# Designing a minibinder against HosA

The site on the bacterial transcriptional regulator HosA poses a mixed chemical problem: arginines and glutamates lie beside nonpolar side chains. Covering nonpolar surface is generally favorable, but taking water away from a charge has a cost.

HosA sequence: MSTTSVRSDSFEASAAAKIAETHPDADLMALRASFNLVRLSTLHMHRLESQVHRDAGWSMAGFRVMFCVWVAGELEPREIARFSGLSRAAVSSVLNTLERDGLVERHRESVDRRLVTVRLTAQGESRLAAAYGKENAVERAFFAPLGESELDTFVVLLRRLLRQRAD

Starting binder, 73 residues: SRYPKASPEDARKALEKIVEEGTNNDFEFAILYYVKRGVSAKEVLEFAKEAGFSPEEVEAGKEALQEFGYLPN

Predicted complex (target, then binder):
């Protein structure tokens, strides 16, 4: 079972060694953190999509849109893009799919017809609530290798980094 | 319209919690949330200053509210 393999070269260790040769003043700990953050995020999102959201009948992007709208009550499409992190084009495409499936509805305001707001339908709210129970179970399992104190620290560190603006 | 009104005090308490524990996304979402519920844009930005958000963070919040039409440019 040992992971001290004859592979003298985990990918991370090999990358660090090559970078140290060509960029001797590189911050190798920042490199390690960045590399593993990307891999962790990819693994986590893939697991949620495959174990929760695909069975729920929507993409991960669809979930992100529905969740933002659910929390806010209703939002304009440009606000959805801001808070979901999706492009305006992706939000439009996702909304078309969700509306076709009866999970969201769009309203054009009678006074300002350029103003379109989006809210969840009753079915959308019900289906999102059902999916969240399963999502939380997957999340709990994903972070289970961390002790309670370690998970608390992890959340604090994530929030500290996320205090920065996206651009 | 569809939103029940929120009090300015609710917005102040939320921003005080967010400055301690929140992310930038939490801040921007909260100012939009309360403005949609009838708290003025000026009040929400003032509460953010009083809660201890940096001038840069308050300016970003102002810019978001301008983009969404709650403050003039």

All structures and effects on binding are computed, and none has been tested experimentally. Each mutant is made from the running best and compared with it. Residues belong to the binder unless labelled as HosA's.

## Mutant 1

Arg2 forms a salt bridge with HosA Glu74, Val19's backbone hydrogen-bonds to HosA Arg163, and Phe29 rests against HosA Val71, Ala72 and Phe83. What do p.Arg2Lys, p.Val19Lys and p.Phe29Arg do together?

Prediction: The modelled interaction gets weaker. Lys2 loses the bridge, Lys19 brings positive charge near HosA Arg163, and Arg29 keeps only HosA Phe83. Any of these could contribute.

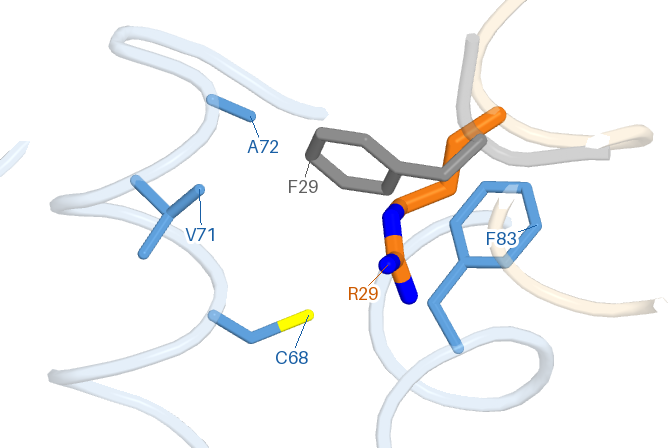
The p.Phe29Arg substitution, old side chain gray and new orange, with HosA Val71, Ala72 and Phe83 in blue. Here and below, any dashes link polar atoms that lie close in one sampled model; the text follows the consensus of the predictions, so the two can differ.

## Mutant 2

Phe29, in helix 2, covers that nonpolar patch. How does p.Phe29Asp fare alone?

Prediction: It ranks far worse, and the binder cannot be placed reliably. A short carboxylate is probably a poor partner for hydrophobic surface.

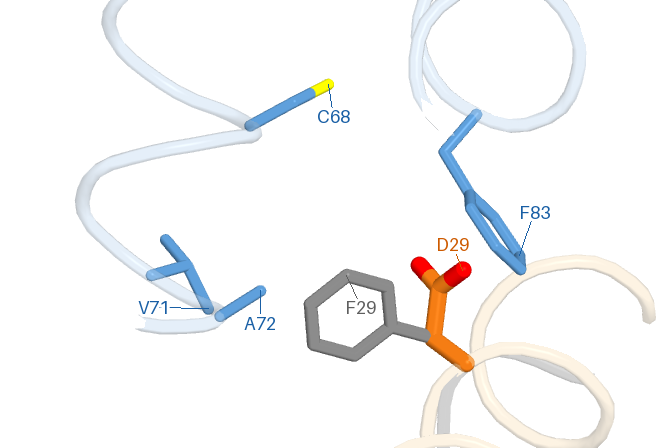
The p.Phe29Asp mutant laid onto the earlier pose, beside HosA Val71, Ala72 and Phe83.

## Mutant 3

In helix 2, Glu28 pairs with HosA Arg82, Phe29 covers the patch, and Tyr33 grazes HosA Val71. What follows from p.Glu28Ala, p.Phe29Leu and p.Tyr33Asp?

Prediction: The set is expected to hurt greatly. No dependable arrangement emerges, so blaming the lost charge or rings is conjecture.

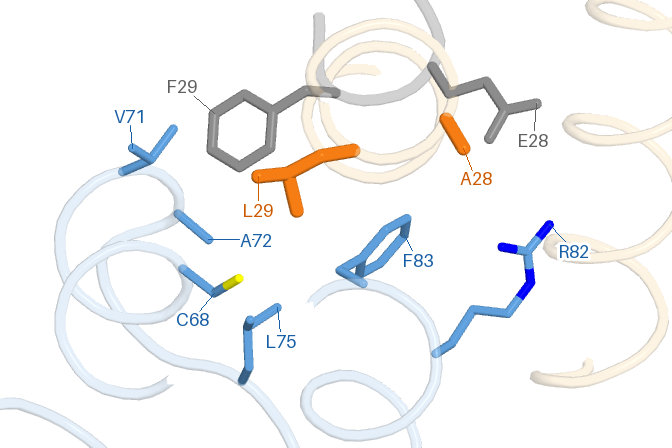
Substitutions p.Phe29Leu and p.Glu28Ala, with HosA Val71, Arg82 and Phe83.

## Mutant 4

Val19, in helix 1, meets HosA Arg163 through its backbone. What does p.Val19Lys do by itself?

Prediction: It ranks worse. That hydrogen bond disappears, as does Ala60's contact with HosA Arg165. Repulsion between Lys19 and HosA Arg163 is a likely cause.

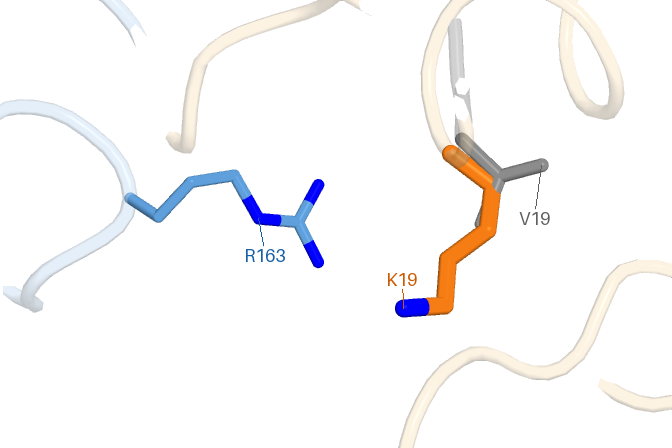
The p.Val19Lys substitution beside HosA Arg163.

## Mutant 5

Glu28 contacts HosA Arg82 and Phe83, Leu32 lies against HosA Glu79 and Phe83, and Glu63 skims HosA Arg165. What about p.Glu28Phe, p.Leu32Pro and p.Glu63Gln?

Prediction: This mutant ranks far worse, with no trustworthy placement. Proline may distort helix 2, although the removal of Glu28's charge could also matter.

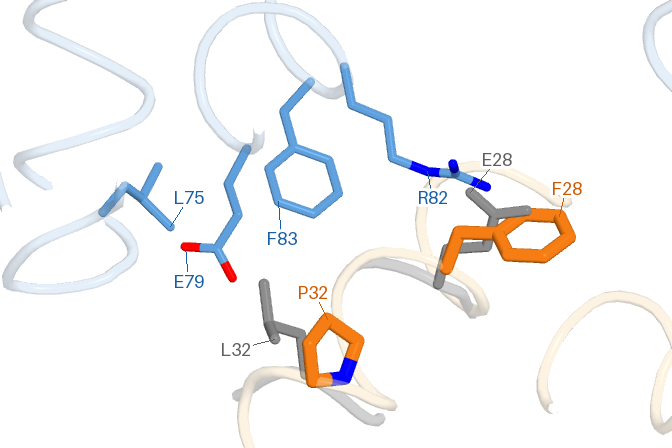
Substitutions p.Leu32Pro and p.Glu28Phe, with HosA Glu79, Arg82 and Phe83.

## Mutant 6

Asn25, in helix 2, only brushes HosA Phe83. What is the effect of p.Asn25Ser?

Prediction: The ranking is about the same, and the substitution is not kept. Serine's contact is equally faint, suggesting a peripheral role, though Glu21 loses its backbone hydrogen bond to HosA Arg159.

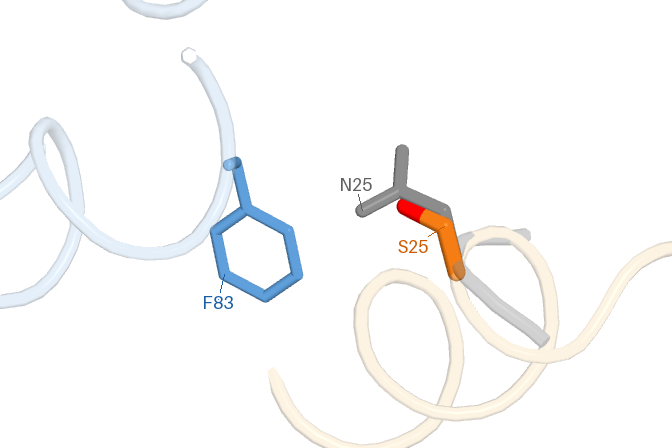
The p.Asn25Ser substitution beside HosA Phe83.

## Mutant 7

Ala64, in helix 4, makes marginal contact with HosA Arg82. How does p.Ala64Met fare?

Prediction: The modelled interaction gets stronger, making this the running best. Methionine settles against HosA Arg82 and Phe83, its flexible nonpolar chain apparently covering surface beyond alanine's reach.

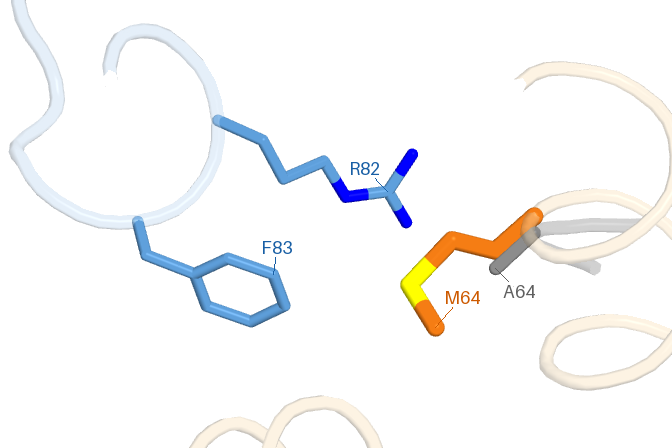
The p.Ala64Met substitution with HosA Arg82 and Phe83.

## Mutant 8

Ile18 grazes HosA Arg163. In helix 4, Glu67 bonds to HosA Arg78 and Arg82, while Phe68 lies across HosA Arg78, Glu79 and Arg82. What do p.Ile18Val, p.Glu67Tyr and p.Phe68Trp do?

Prediction: They are expected to hurt badly. Val18 and Trp68 preserve the old contacts, but Tyr67 loses the salt bridge to HosA Arg82 and the backbone hydrogen bond to HosA Arg78. Met64 also leaves HosA Arg82. Position 67 is a plausible cause, though not isolated.

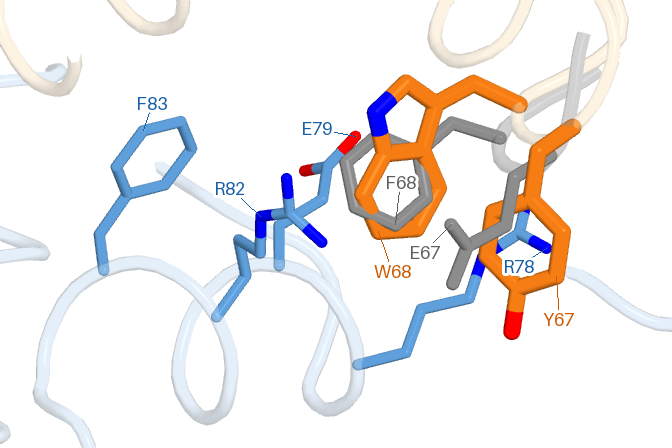
Substitutions p.Phe68Trp and p.Glu67Tyr, with HosA Arg78, Glu79 and Arg82.

## Mutant 9

Tyr3, in the N-terminal loop, leans on HosA loop residues Gly73 and Glu74. What happens with p.Tyr3Phe?

Prediction: The modelled interaction holds roughly steady, and the running best stays. Phenylalanine keeps those contacts and Arg2 pairs with HosA Glu74, so the hydroxyl seems dispensable.

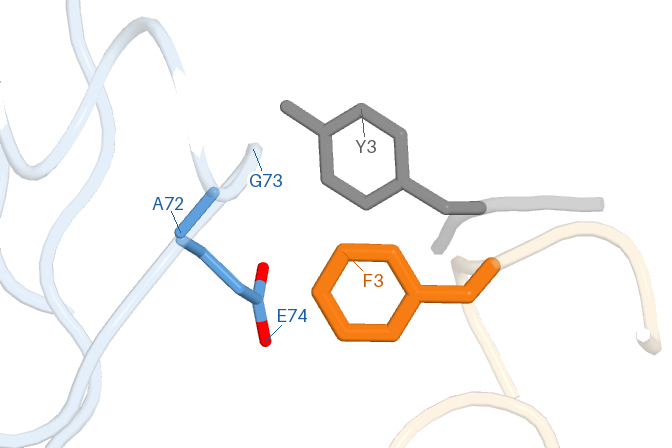
The p.Tyr3Phe substitution with HosA Gly73 and Glu74.

## Mutant 10

Lys36, in helix 2, forms a salt bridge with HosA Glu79. How does p.Lys36Arg compare?

Prediction: It ranks worse. Arginine switches to HosA Glu74, Arg37 loses its hydrogen bond to HosA Ala72's backbone, and Tyr3 leaves HosA Gly73. The charge is unchanged, so side-chain geometry probably matters.

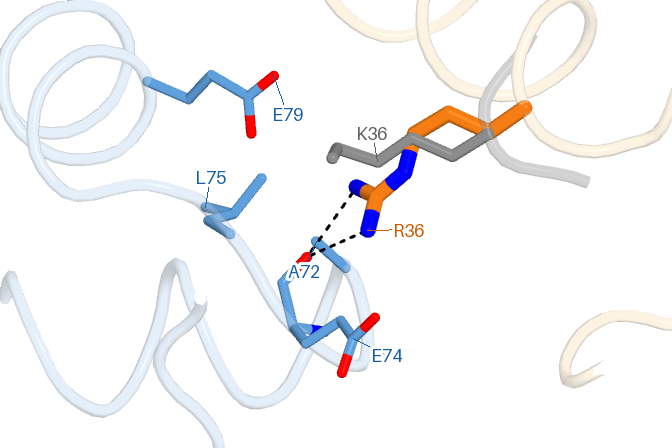
The p.Lys36Arg substitution with HosA Glu74 and Glu79.

## Mutant 11

Arg2 now sits near the like-charged HosA Arg119, Met64 contacts HosA Arg82 and Phe83, and Phe68 spans HosA Arg78, Glu79 and Arg82. What follows from p.Arg2Lys, p.Met64Phe and p.Phe68Leu?

Prediction: The modelled interaction gets weaker. Lys2 makes only glancing contacts, and Phe64 keeps methionine's partners. Leu68 no longer reaches HosA Arg82, which may contribute, as may Asn24 and Phe53 leaving HosA Arg163.

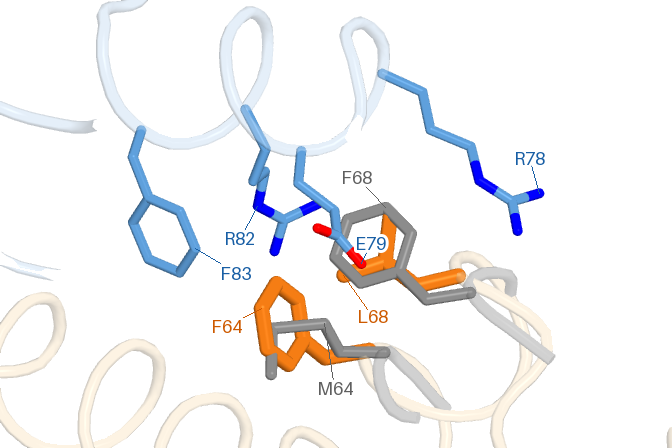
Substitutions p.Phe68Leu and p.Met64Phe, with HosA Arg78, Arg82 and Phe83.

## Mutant 12

Tyr3 still rests on HosA Gly73 and Glu74. What does p.Tyr3Leu do?

Prediction: It is expected to help, and joins Met64 in the running best. Leucine keeps the same partners, while Ser1 gains a hydrogen bond to HosA Glu74, perhaps because a smaller side chain lets the loop settle. Elsewhere, Asn25 replaces Thr23 against HosA Leu162, and Val19 and Asn24 lose backbone hydrogen bonds, so the contacts explain the gain only partly.

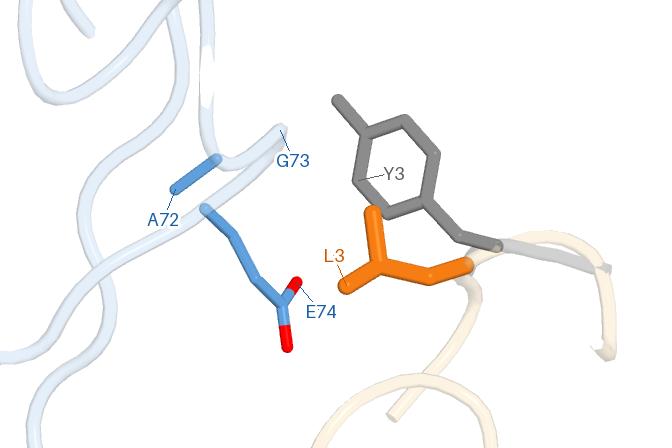
The p.Tyr3Leu substitution with HosA Gly73 and Glu74.

## Mutant 13

Ala14 and Val19 in helix 1, and Lys42 in helix 3, currently make no lasting contact with HosA. What about p.Ala14Ile, p.Val19Ala and p.Lys42Glu?

Prediction: The combination ranks better and becomes the running best. Ala19's backbone bonds to HosA Arg163, Glu21 pairs with HosA Arg159, and Thr23 and Asn24 regain HosA Leu162 as Asn25 leaves it. Ile14 and Glu42 remain off the interface. Helix 1 may seat differently, but no single substitution can be credited.

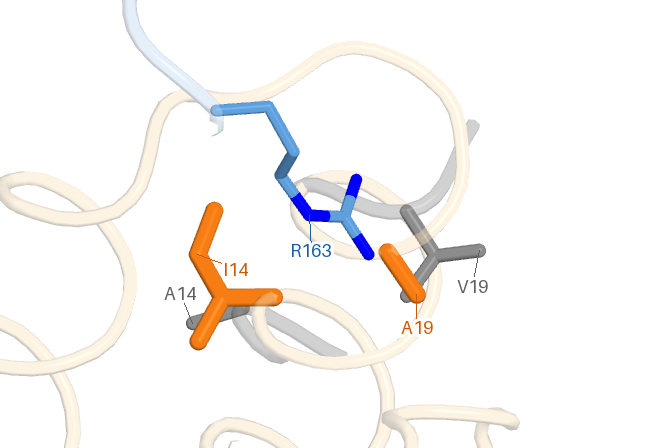
Substitutions p.Val19Ala and p.Ala14Ile, with HosA Arg163.

## Mutant 14

Glu20, in helix 1, has no consistent partner on HosA. How does p.Glu20Lys fare?

Prediction: It ranks about level and is not carried forward. Lysine also finds no partner, which probably explains why the charge reversal is tolerated.

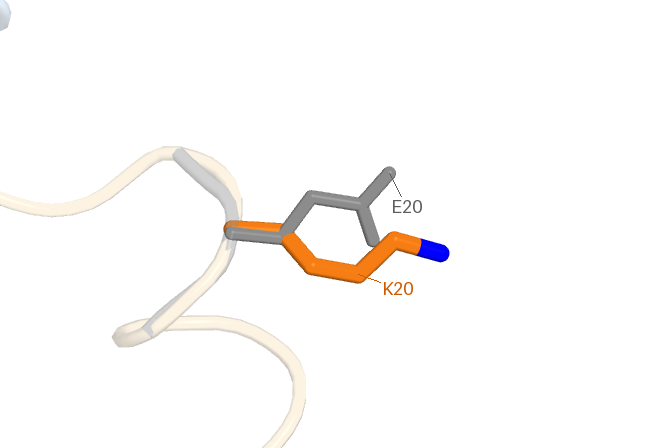
The p.Glu20Lys substitution, with no HosA residue near enough to draw.

## Mutant 15

Glu21 pairs with HosA Arg159, Ala60 abuts HosA Arg165, and Phe68 covers HosA Arg78, Glu79 and Arg82. What do p.Glu21Phe, p.Ala60Ile and p.Phe68Arg do?

Prediction: The modelled interaction gets much weaker. Phe21 and Ile60 hardly engage the former partners. Arg68 pairs with HosA Glu79 but lies near HosA Arg78 and Arg82. Repulsion and the lost Glu21 salt bridge may both contribute.

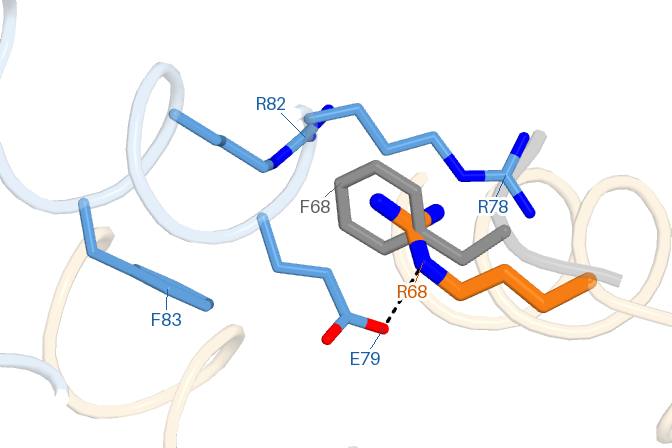
The p.Phe68Arg substitution with HosA Arg78, Glu79 and Arg82.

## Mutant 16

Phe29 still contacts HosA Val71, Ala72 and Phe83. What is the effect of p.Phe29Lys?

Prediction: This is expected to hurt severely. Lysine retains only HosA Phe83. Given the aspartate result, the patch appears to favor a hydrophobic partner over either charge.

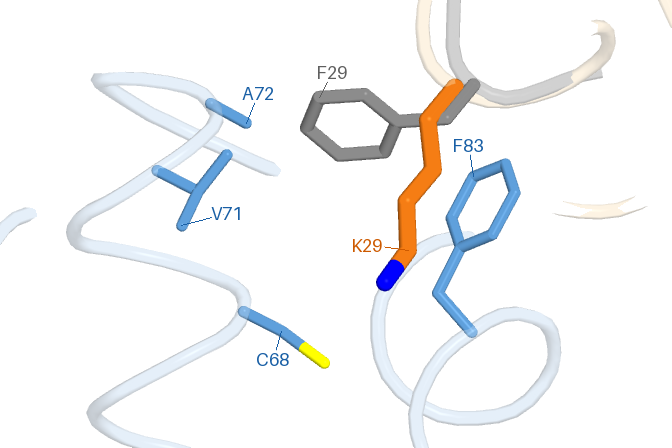
The p.Phe29Lys substitution with HosA Val71, Ala72 and Phe83.

## Mutant 17

In helix 4, Glu57 pairs with HosA Arg163, Glu67 pairs with HosA Arg82, and Phe68 spans HosA Arg78, Glu79 and Arg82. What follows from p.Glu57Leu, p.Glu67Ile and p.Phe68Leu?

Prediction: The mutant ranks far worse. Those salt bridges vanish, as does Glu21's, and Leu68 misses HosA Arg82. New contacts, including Arg2 with HosA His107, apparently cannot compensate.

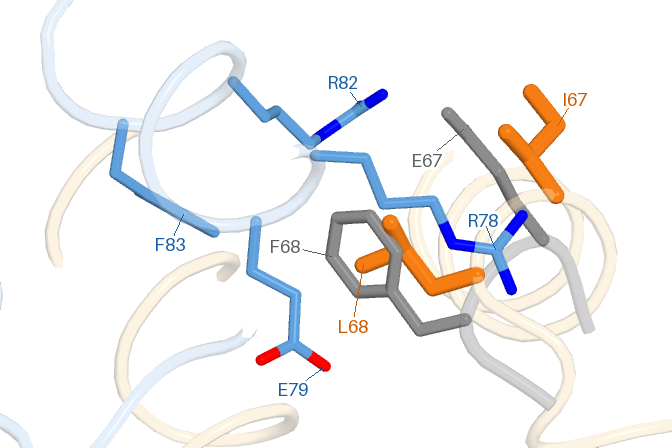
Substitutions p.Phe68Leu and p.Glu67Ile, with HosA Arg78, Glu79 and Arg82.

## What HosA wants from a binder

Mutant 13 is the overall best. It carries p.Tyr3Leu, p.Ala14Ile, p.Val19Ala, p.Lys42Glu and p.Ala64Met, ranks far better than the start, and has a confidently predicted interface.

Final sequence: SRLPKASPEDARKILEKIAEEGTNNDFEFAILYYVKRGVSAEEVLEFAKEAGFSPEEVEAGKEMLQEFGYLPN

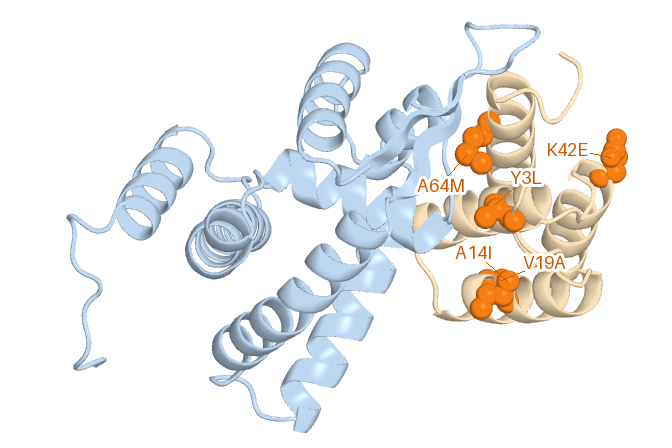
The final complex, with HosA pale blue, the binder pale orange, and side chains changed from the start as orange spheres.

The predictions favor nonpolar side chains at the center of the interface: Phe29 on HosA Val71, Ala72 and Phe83, and Met64 on HosA Arg82 and Phe83. Leu32 and Phe68 extend this packing, while Glu21, Glu28, Glu57 and Glu67 pair with HosA's arginines, although the evidence for these comes only from combined substitutions. At the edge, the models prefer leucine at position 3 and lysine over arginine at position 36.

The predictions disfavor either charge at position 29 and lysine at position 19. With less certainty, they also argue against arginine at position 68, proline within helix 2, and replacing the paired glutamates with uncharged side chains.